Student: How does a nanobody grip a site that mixes aromatic rings, which favor burial, with acidic side chains, which favor water? The target is a GST N-terminal domain-containing protein from Hyphomicrobiales.

Target sequence: MLKLELIHKWACPYSARVRDFIEERGLQDRIAYLEVNETEGAKDRLAQLTGKTQVPCLVVDGEPILESRDIIQWLEQNTGGAQGAARA

Starting nanobody: EVQLVESGGGLVQPGGSLTLSCAASGFTFSNYAMAWYRQAPGKKRELVAGIGKNGVTDYMDSVKGRFTISRDNAKNSVYLQMNSLRAEDTAVYYCAALLSRPIRPTYWGQGTLVTVSS

Here is the predicted structure of the unmutated complex.
């Protein structure tokens, strides 16, 4: 099973958009959430993976995806593409 | 039953101040991160300020230095002090209870209207 981490900020509107999408699709149990102000080392991990401070960042088996639109697209294609979650 | 009840909205002139309050019941308040969201007409709801279970705060850039979020766990309440208000701050403001892990859906209040106009 893919290891999925969302590095995010509570106050970030783009992070909230990704979190809202995850909740809409019922995927929250498959996501580990790392909030950059609550999780020790999360800022350093984000910089190491991306070279940036930008959130949200979805990490897929150690590989980062930036930009909320790209994150949502990846999630649609790789977790909800079969449409089973929406019909269940 | 979970309830979040916002108050303190109203009409204010540009440059003015308002304090929003949110009274929470029906859950263990100290276990939740809390946030204020706002929704302007014709726009998607956006998060403006958050406060963690341990009191750590975060803000969207456009409100930093003007808005202050705080919580009082003894009173099951979260507050938003809004200073130097601008027309762009006009919105319905919602209190939200957020899990550190989103095992449960976000809980929302009914909203309080803030209008910033001459």
């Amino acid at each position: 099973m893919l290891k999925l981490e969302l590095i995010h900020k509570w106050a970030c509107p783009y992070s909230a958009r990704v979190r809202d999408f995850i909740e809409e699709r019922g995927l929250q149990d498959r996501i580990a959430y790392l909030e950059v102000n609550e999780t020790e080392g999360a800022k350093d991990r984000l910089a190491q993976l991306t070279g940036k401070t930008q959130v949200p960042c979805l990490v897929v088996d150690g590989e980062p995806i930036l930009e909320s639109r790209d994150i949502i697209q990846w999630l649609e294609q790789n977790t909800g593409g079969a449409q089973g979650a929406a019909r269940a | 039953e979970v309830q979040l009840v916002e108050s303190g909205g109203g009409l204010v002139q540009p440059g003015g101040s308002l304090t929003l309050s949110c009274a929470a019941s029906g859950f263990t308040f100290s276990n939740y991160a809390m946030a204020w969201y706002r929704q302007a007409p014709g726009k998607k709801r956006e998060l403006v300020a958050g406060i963690g279970k341990n009191g750590v705060t975060d803000y969207m850039d456009s409100v930093k230095g003007r808005f202050t979020i705080s919580r009082d766990n003894a009173k099951n309440s979260v507050y938003l002090q809004m200073n130097s208000l601008r027309a762009e701050d006009t919105a319905v403001y919602y209190c939200a209870a957020l899990l550190s892990r989103p095992i449960r859906p976000t809980y929302w209040g009914q909203g309080t209207l803030v209008t910033v106009s001459s």

Tutor: It has to cover the rings without leaving charged groups short of partners. Every structure and binding effect we discuss is computed, not measured. Residues are numbered sequentially along each chain, without an antibody scheme, and each design is compared with the parent sequence, the best so far.

Student: Take G50→R/D58→P in CDR2. The binder's G50 grazes target A11, while its D58 rests on A11, hydrogen-bonds to target N37 and lies near target E35, another acid.

Tutor: Predicted affinity is lower, and no reliable binding pose emerges. Arginine may crowd the site, or proline may distort the backbone.

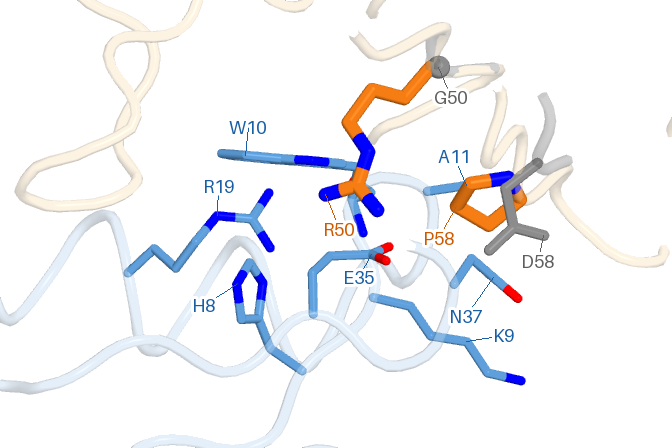
G50→R/D58→P near target W10, A11 and N37, with old side chains gray, new ones orange and target residues blue. Throughout, dashed lines are the polar contacts of just the one model drawn; the discussion ignores those that don't recur across predictions.

Student: What about D58→Y alone, at that same contact with target A11 and N37?

Tutor: It is expected to reduce affinity. The binder's placement becomes uncertain, so perhaps the aspartate's size and hydrogen bond matter more than any repulsion from target E35.

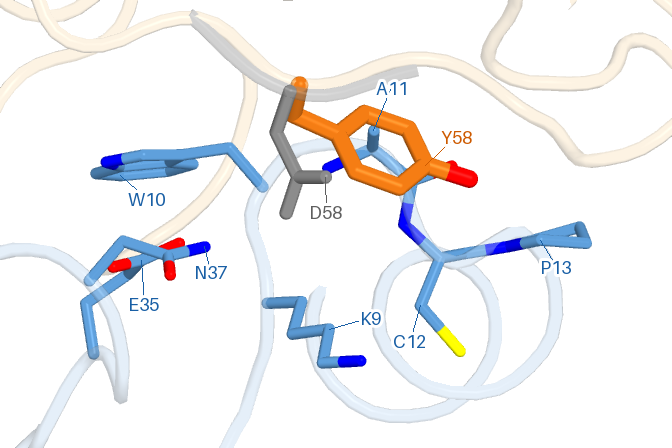
D58→Y beside target A11, E35 and N37.

Student: In CDR3, S100→L replaces a serine that brushes target W10, Y33 and E38. What happens?

Tutor: It comes out behind in the prediction, without a dependable pose. Leucine beside aromatic rings sounds sensible, and the contacts don't explain the result.

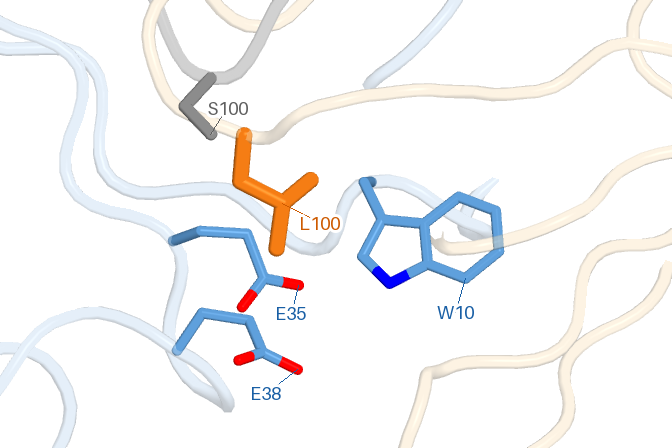
S100→L with target W10, E35 and E38.

Student: And L99→Q, where the leucine has no lasting contact with the target?

Tutor: That is predicted to impair binding. The complex is poorly defined, possibly because CDR3 needs a nonpolar residue here to hold its shape.

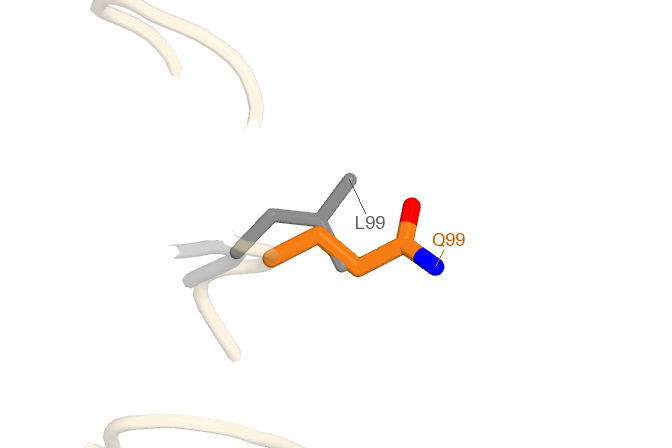
L99→Q, with no target residue close enough to show.

Student: How does V56→N/D58→V fare? The valine skims target N37, and the aspartate meets both A11 and N37.

Tutor: The pair is predicted to be harmful, leaving no convincing pose. Losing the aspartate is a plausible cause, though either mutation could contribute. The starting nanobody remains the parent sequence.

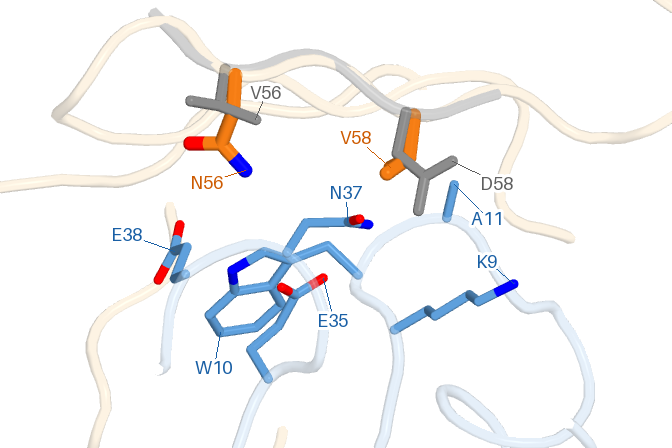
V56→N/D58→V near target A11, E35 and N37.

Student: Consider L99→V/S100→L. The old leucine makes no stable target contact, and the serine lightly meets target W10, Y33 and E38.

Tutor: Predicted affinity is much higher, and this becomes the parent sequence. Both new residues only graze target W10, but elsewhere binder Y37 settles against target D20, and binder K53 gains packing and a salt bridge with target E38. Since S100→L alone falls behind, the valine matters in this combination. Its branching close to the backbone may reshape the loop and reseat the binder.

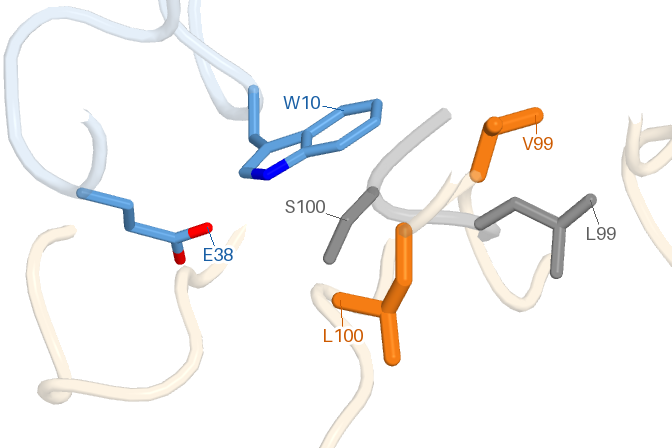
L99→V/S100→L beside target W10 and E38.

Student: What of A33→L/P105→H? The CDR1 alanine lies against target W10, and the CDR3 proline just reaches target E23.

Tutor: This is expected to reduce affinity sharply. The leucine contacts target W10 and E38, while the histidine finds no steady partner. Binder M34 and A35 gain contacts with W10, but binder Y37, D58 and T106 lose contacts with target D20, C12 and E23, respectively. Extra bulk against the tryptophan may shift the interface, although the histidine could share the blame.

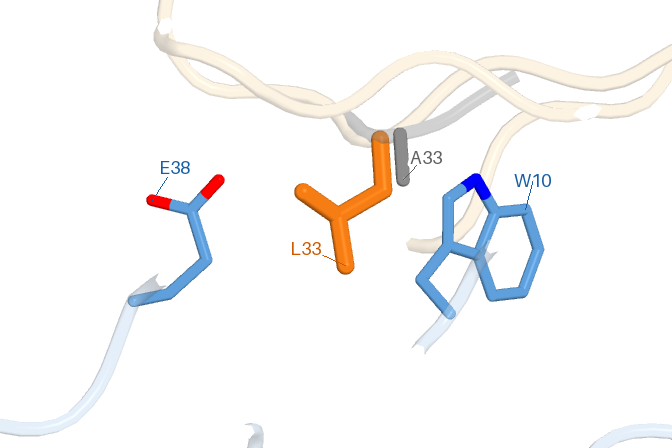
A33→L with target W10 and E38.

Student: R104→F changes a CDR3 arginine with no persistent target contact. Does it matter?

Tutor: It is predicted to improve binding and is carried forward. The phenylalanine has no persistent contact either. Binder D58 gains packing against target P13, while binder K53 loses a backbone hydrogen bond with target E38. The effect seems indirect, and these contacts leave its cause unclear.

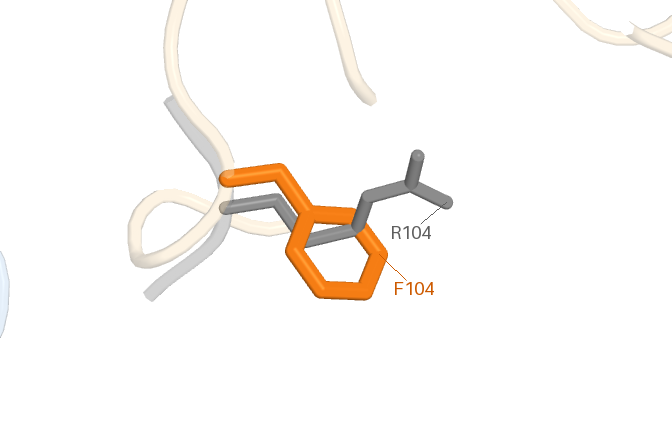
R104→F, with no target residue within drawing range.

Student: And I51→V/I103→Q? These isoleucines, in CDR2 and CDR3, lightly touch target A11 and D29, respectively.

Tutor: The design comes out behind in the prediction. Neither replacement keeps a steady contact. Binder K53, N54 and V56 gain contacts around target N37 and E38, but binder D58 comes away from target C12 and P13, which may be a poor trade.

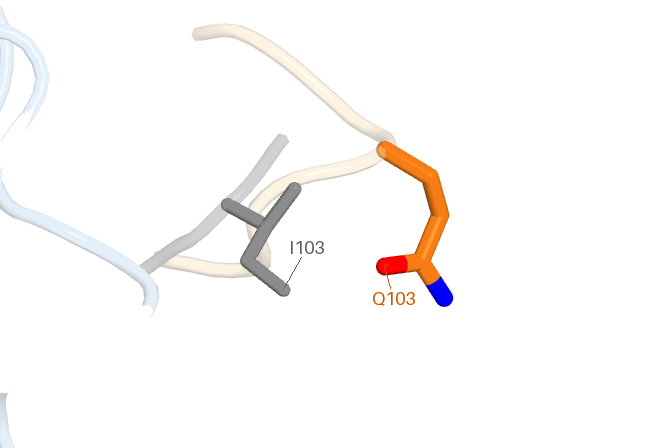
I103→Q, with no target residue near enough to appear.

Student: Suppose we make L100→R/I103→D. The leucine now rests against target W10, and the isoleucine brushes target D29.

Tutor: That is predicted to be harmless but no better, so the parent sequence stays. Arginine still lies against W10, probably using its hydrocarbon stem much as leucine does. The aspartate makes no lasting contact.

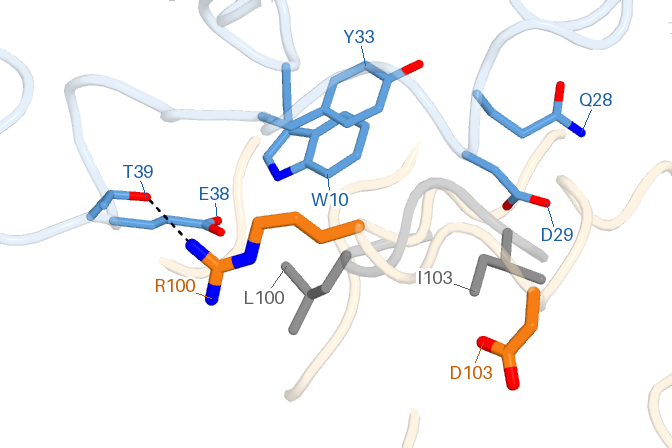
L100→R/I103→D near target W10, D29 and Y33.

Student: What about Y59→W/P102→Y? The CDR2 tyrosine grazes target P13, and the CDR3 proline grazes target Q28.

Tutor: Predicted affinity is far lower, with no trustworthy pose. Either larger ring might fit badly, or CDR3 might miss the proline's rigidity.

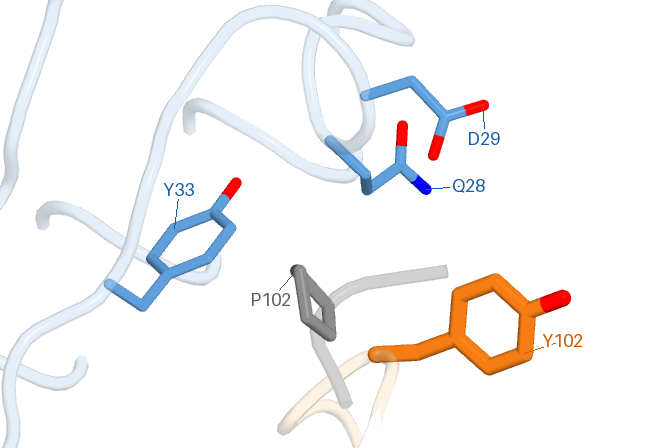
P102→Y beside target Q28, D29 and Y33.

Student: And P102→A by itself, at that light contact with target Q28?

Tutor: It is predicted to impair binding severely, and the placement is again unresolved. Even a small replacement is costly, which suggests that proline's restricted backbone helps organize CDR3.

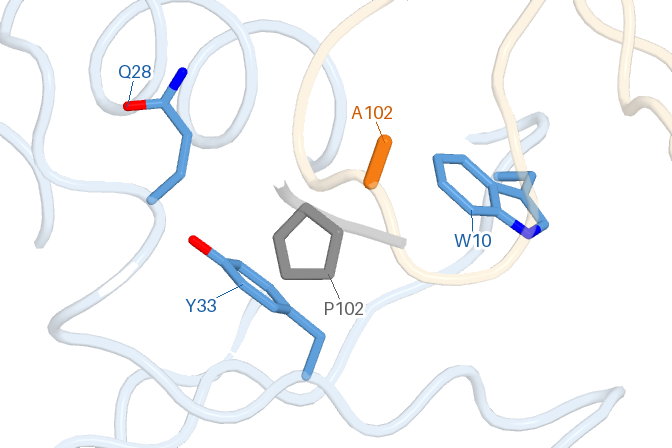
P102→A with target W10, Q28 and Y33.

Student: P105→R replaces the proline at the fringe of target E23. How does it compare?

Tutor: It is expected to enhance affinity greatly and joins the parent sequence. Arginine only skims E23, so a salt bridge is not the evident explanation. Instead, binder F104 now nestles against target W10, R19 and Y33, although binder K53 loses its salt bridge to target E38. Removing this proline may free the neighboring ring to reach the target.

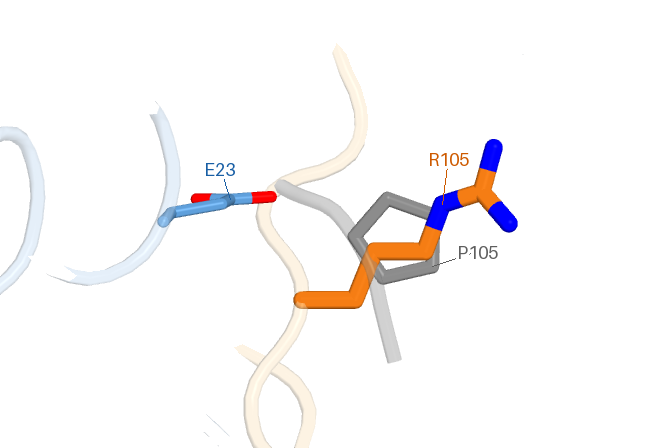
P105→R next to target E23.

Student: Back in CDR2, what does G52→D do? The glycine has a faint contact with target E38.

Tutor: Predicted affinity is about unchanged, and the mutation isn't kept. The aspartate presses against target W10 but approaches the negative charge of target E35, so packing and repulsion may cancel.

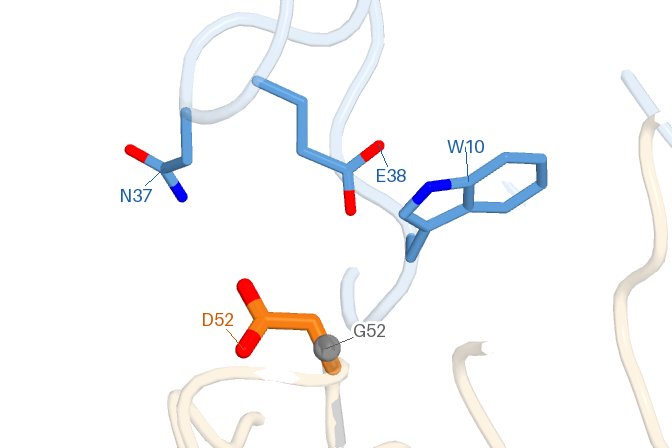
G52→D near target W10, N37 and E38.

Student: Take V99→I/R105→Y. The valine now has no regular target contact, and the arginine skims target E23.

Tutor: The pair is predicted to be helpful, and both mutations enter the parent sequence. Isoleucine makes no steady contact, while tyrosine brushes target E23 and Q28. Better support for the loop is conceivable, but these sparse contacts don't establish a cause or single out either mutation.

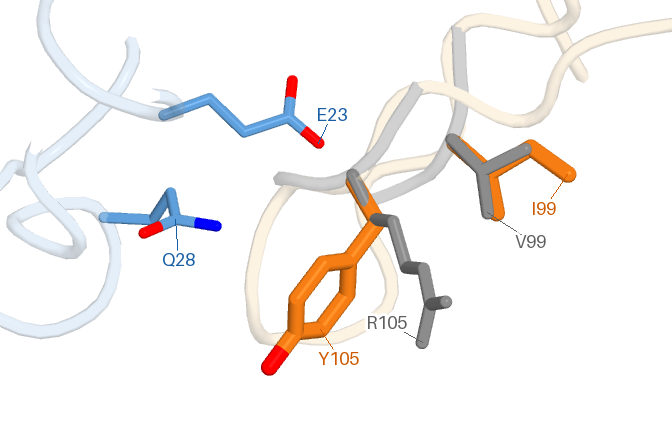
V99→I/R105→Y with target E23 and Q28.

Student: How about F104→S/Y105→L? The phenylalanine lies against target W10, R19 and Y33, with a backbone hydrogen bond to Q28. The tyrosine brushes target E23 and Q28.

Tutor: It comes out far behind in the prediction. Serine only grazes target W10, Q28 and Y33, while leucine keeps the tyrosine's light contacts. A new hydrogen bond from binder D61 to target Y14 doesn't compensate. Losing the phenylalanine's packing is the likelier cause, though it isn't isolated.

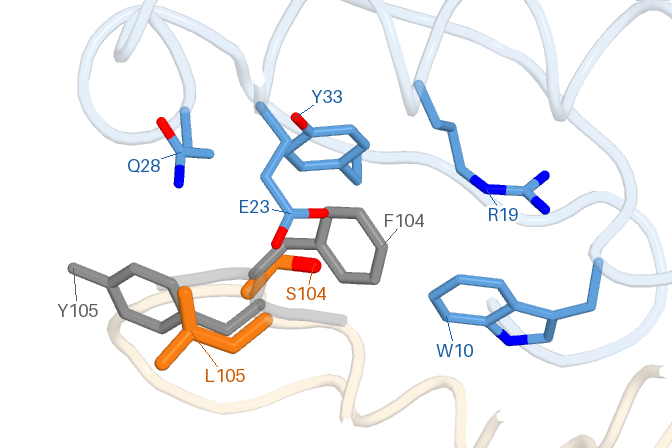
F104→S/Y105→L among target W10, R19, E23, Q28 and Y33.

Student: What does G50→I do, where the CDR2 glycine just reaches target A11?

Tutor: It is predicted to be very harmful, and no settled pose appears. Together with the earlier arginine design, this suggests there is little room for a bulky side chain here.

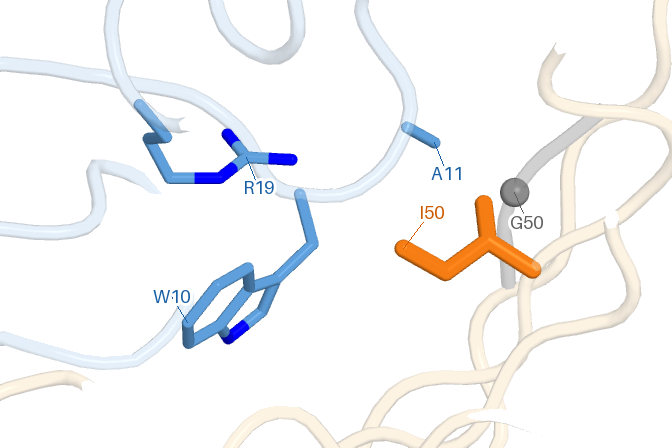
G50→I beside target W10, A11 and R19.

Student: And F104→R/Y105→L? Again, the phenylalanine covers target W10, R19 and Y33, and the tyrosine lightly meets E23 and Q28.

Tutor: Predicted affinity is much lower. Arginine retains packing only with target Y33, the backbone hydrogen bond to target Q28 is gone, and leucine keeps the light contacts. A positive side chain may be a poor substitute for a nonpolar ring near target R19. Both designs that remove the phenylalanine also carry Y105→L, however, so its share is unknown.

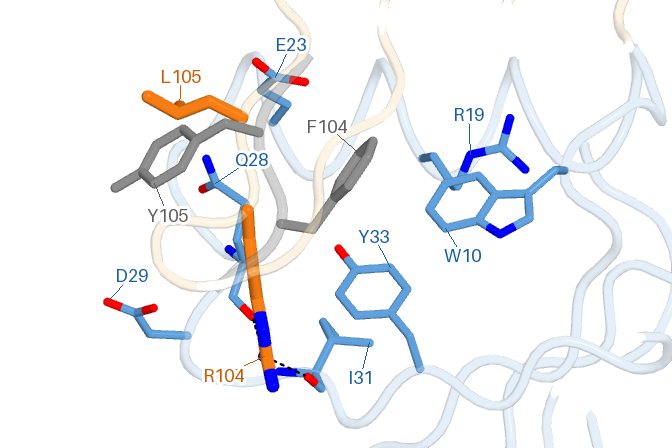
F104→R/Y105→L near target W10, R19, Q28 and Y33.

Student: Which design is best overall?

Tutor: The one carrying L99→I/S100→L/R104→F/P105→Y relative to the start. Its predicted affinity is far higher than the starting nanobody's, and its interface is modelled with confidence.

Final sequence: EVQLVESGGGLVQPGGSLTLSCAASGFTFSNYAMAWYRQAPGKKRELVAGIGKNGVTDYMDSVKGRFTISRDNAKNSVYLQMNSLRAEDTAVYYCAALILRPIFYTYWGQGTLVTVSS

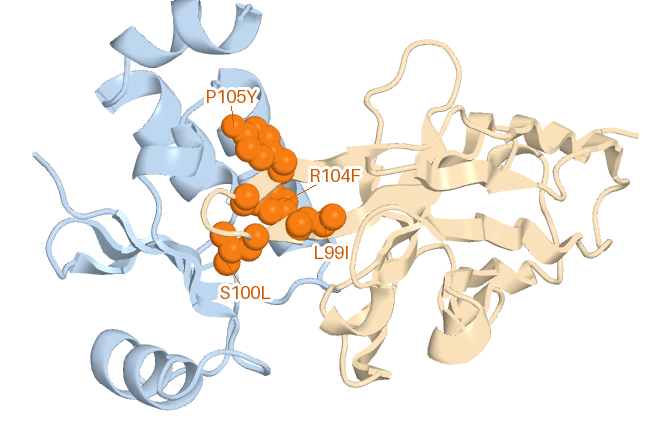
The whole final complex, with the target pale blue, the binder pale orange and side chains that differ from the start as orange spheres.

Student: So what does this target want from a binder?

Tutor: The predictions favor a nonpolar surround for target W10, supplied by binder A33, L98, L100 and F104. An aromatic ring at 104 also reaches target R19 and Y33, while position 100 appears to accept a long side chain, either leucine or arginine.

Around that center, binder Y37 and T106 offer hydrogen bonds to the target's acidic D20 and E23, and binder K53 meets target E38. Binder L47 covers target P13 and A16, binder I103 rests against target D29, and the compact binder D58 fits along target A11, C12 and P13.

Residues with little contact matter too, probably through loop shape. In the binder, the predictions favor valine or isoleucine at 99 alongside L100, proline at 102, and arginine or tyrosine over proline at 105. They argue against bulk at 50 and against replacing D58. With less certainty, since those mutations come in pairs, they also argue against enlarging A33 or giving up the ring at 104.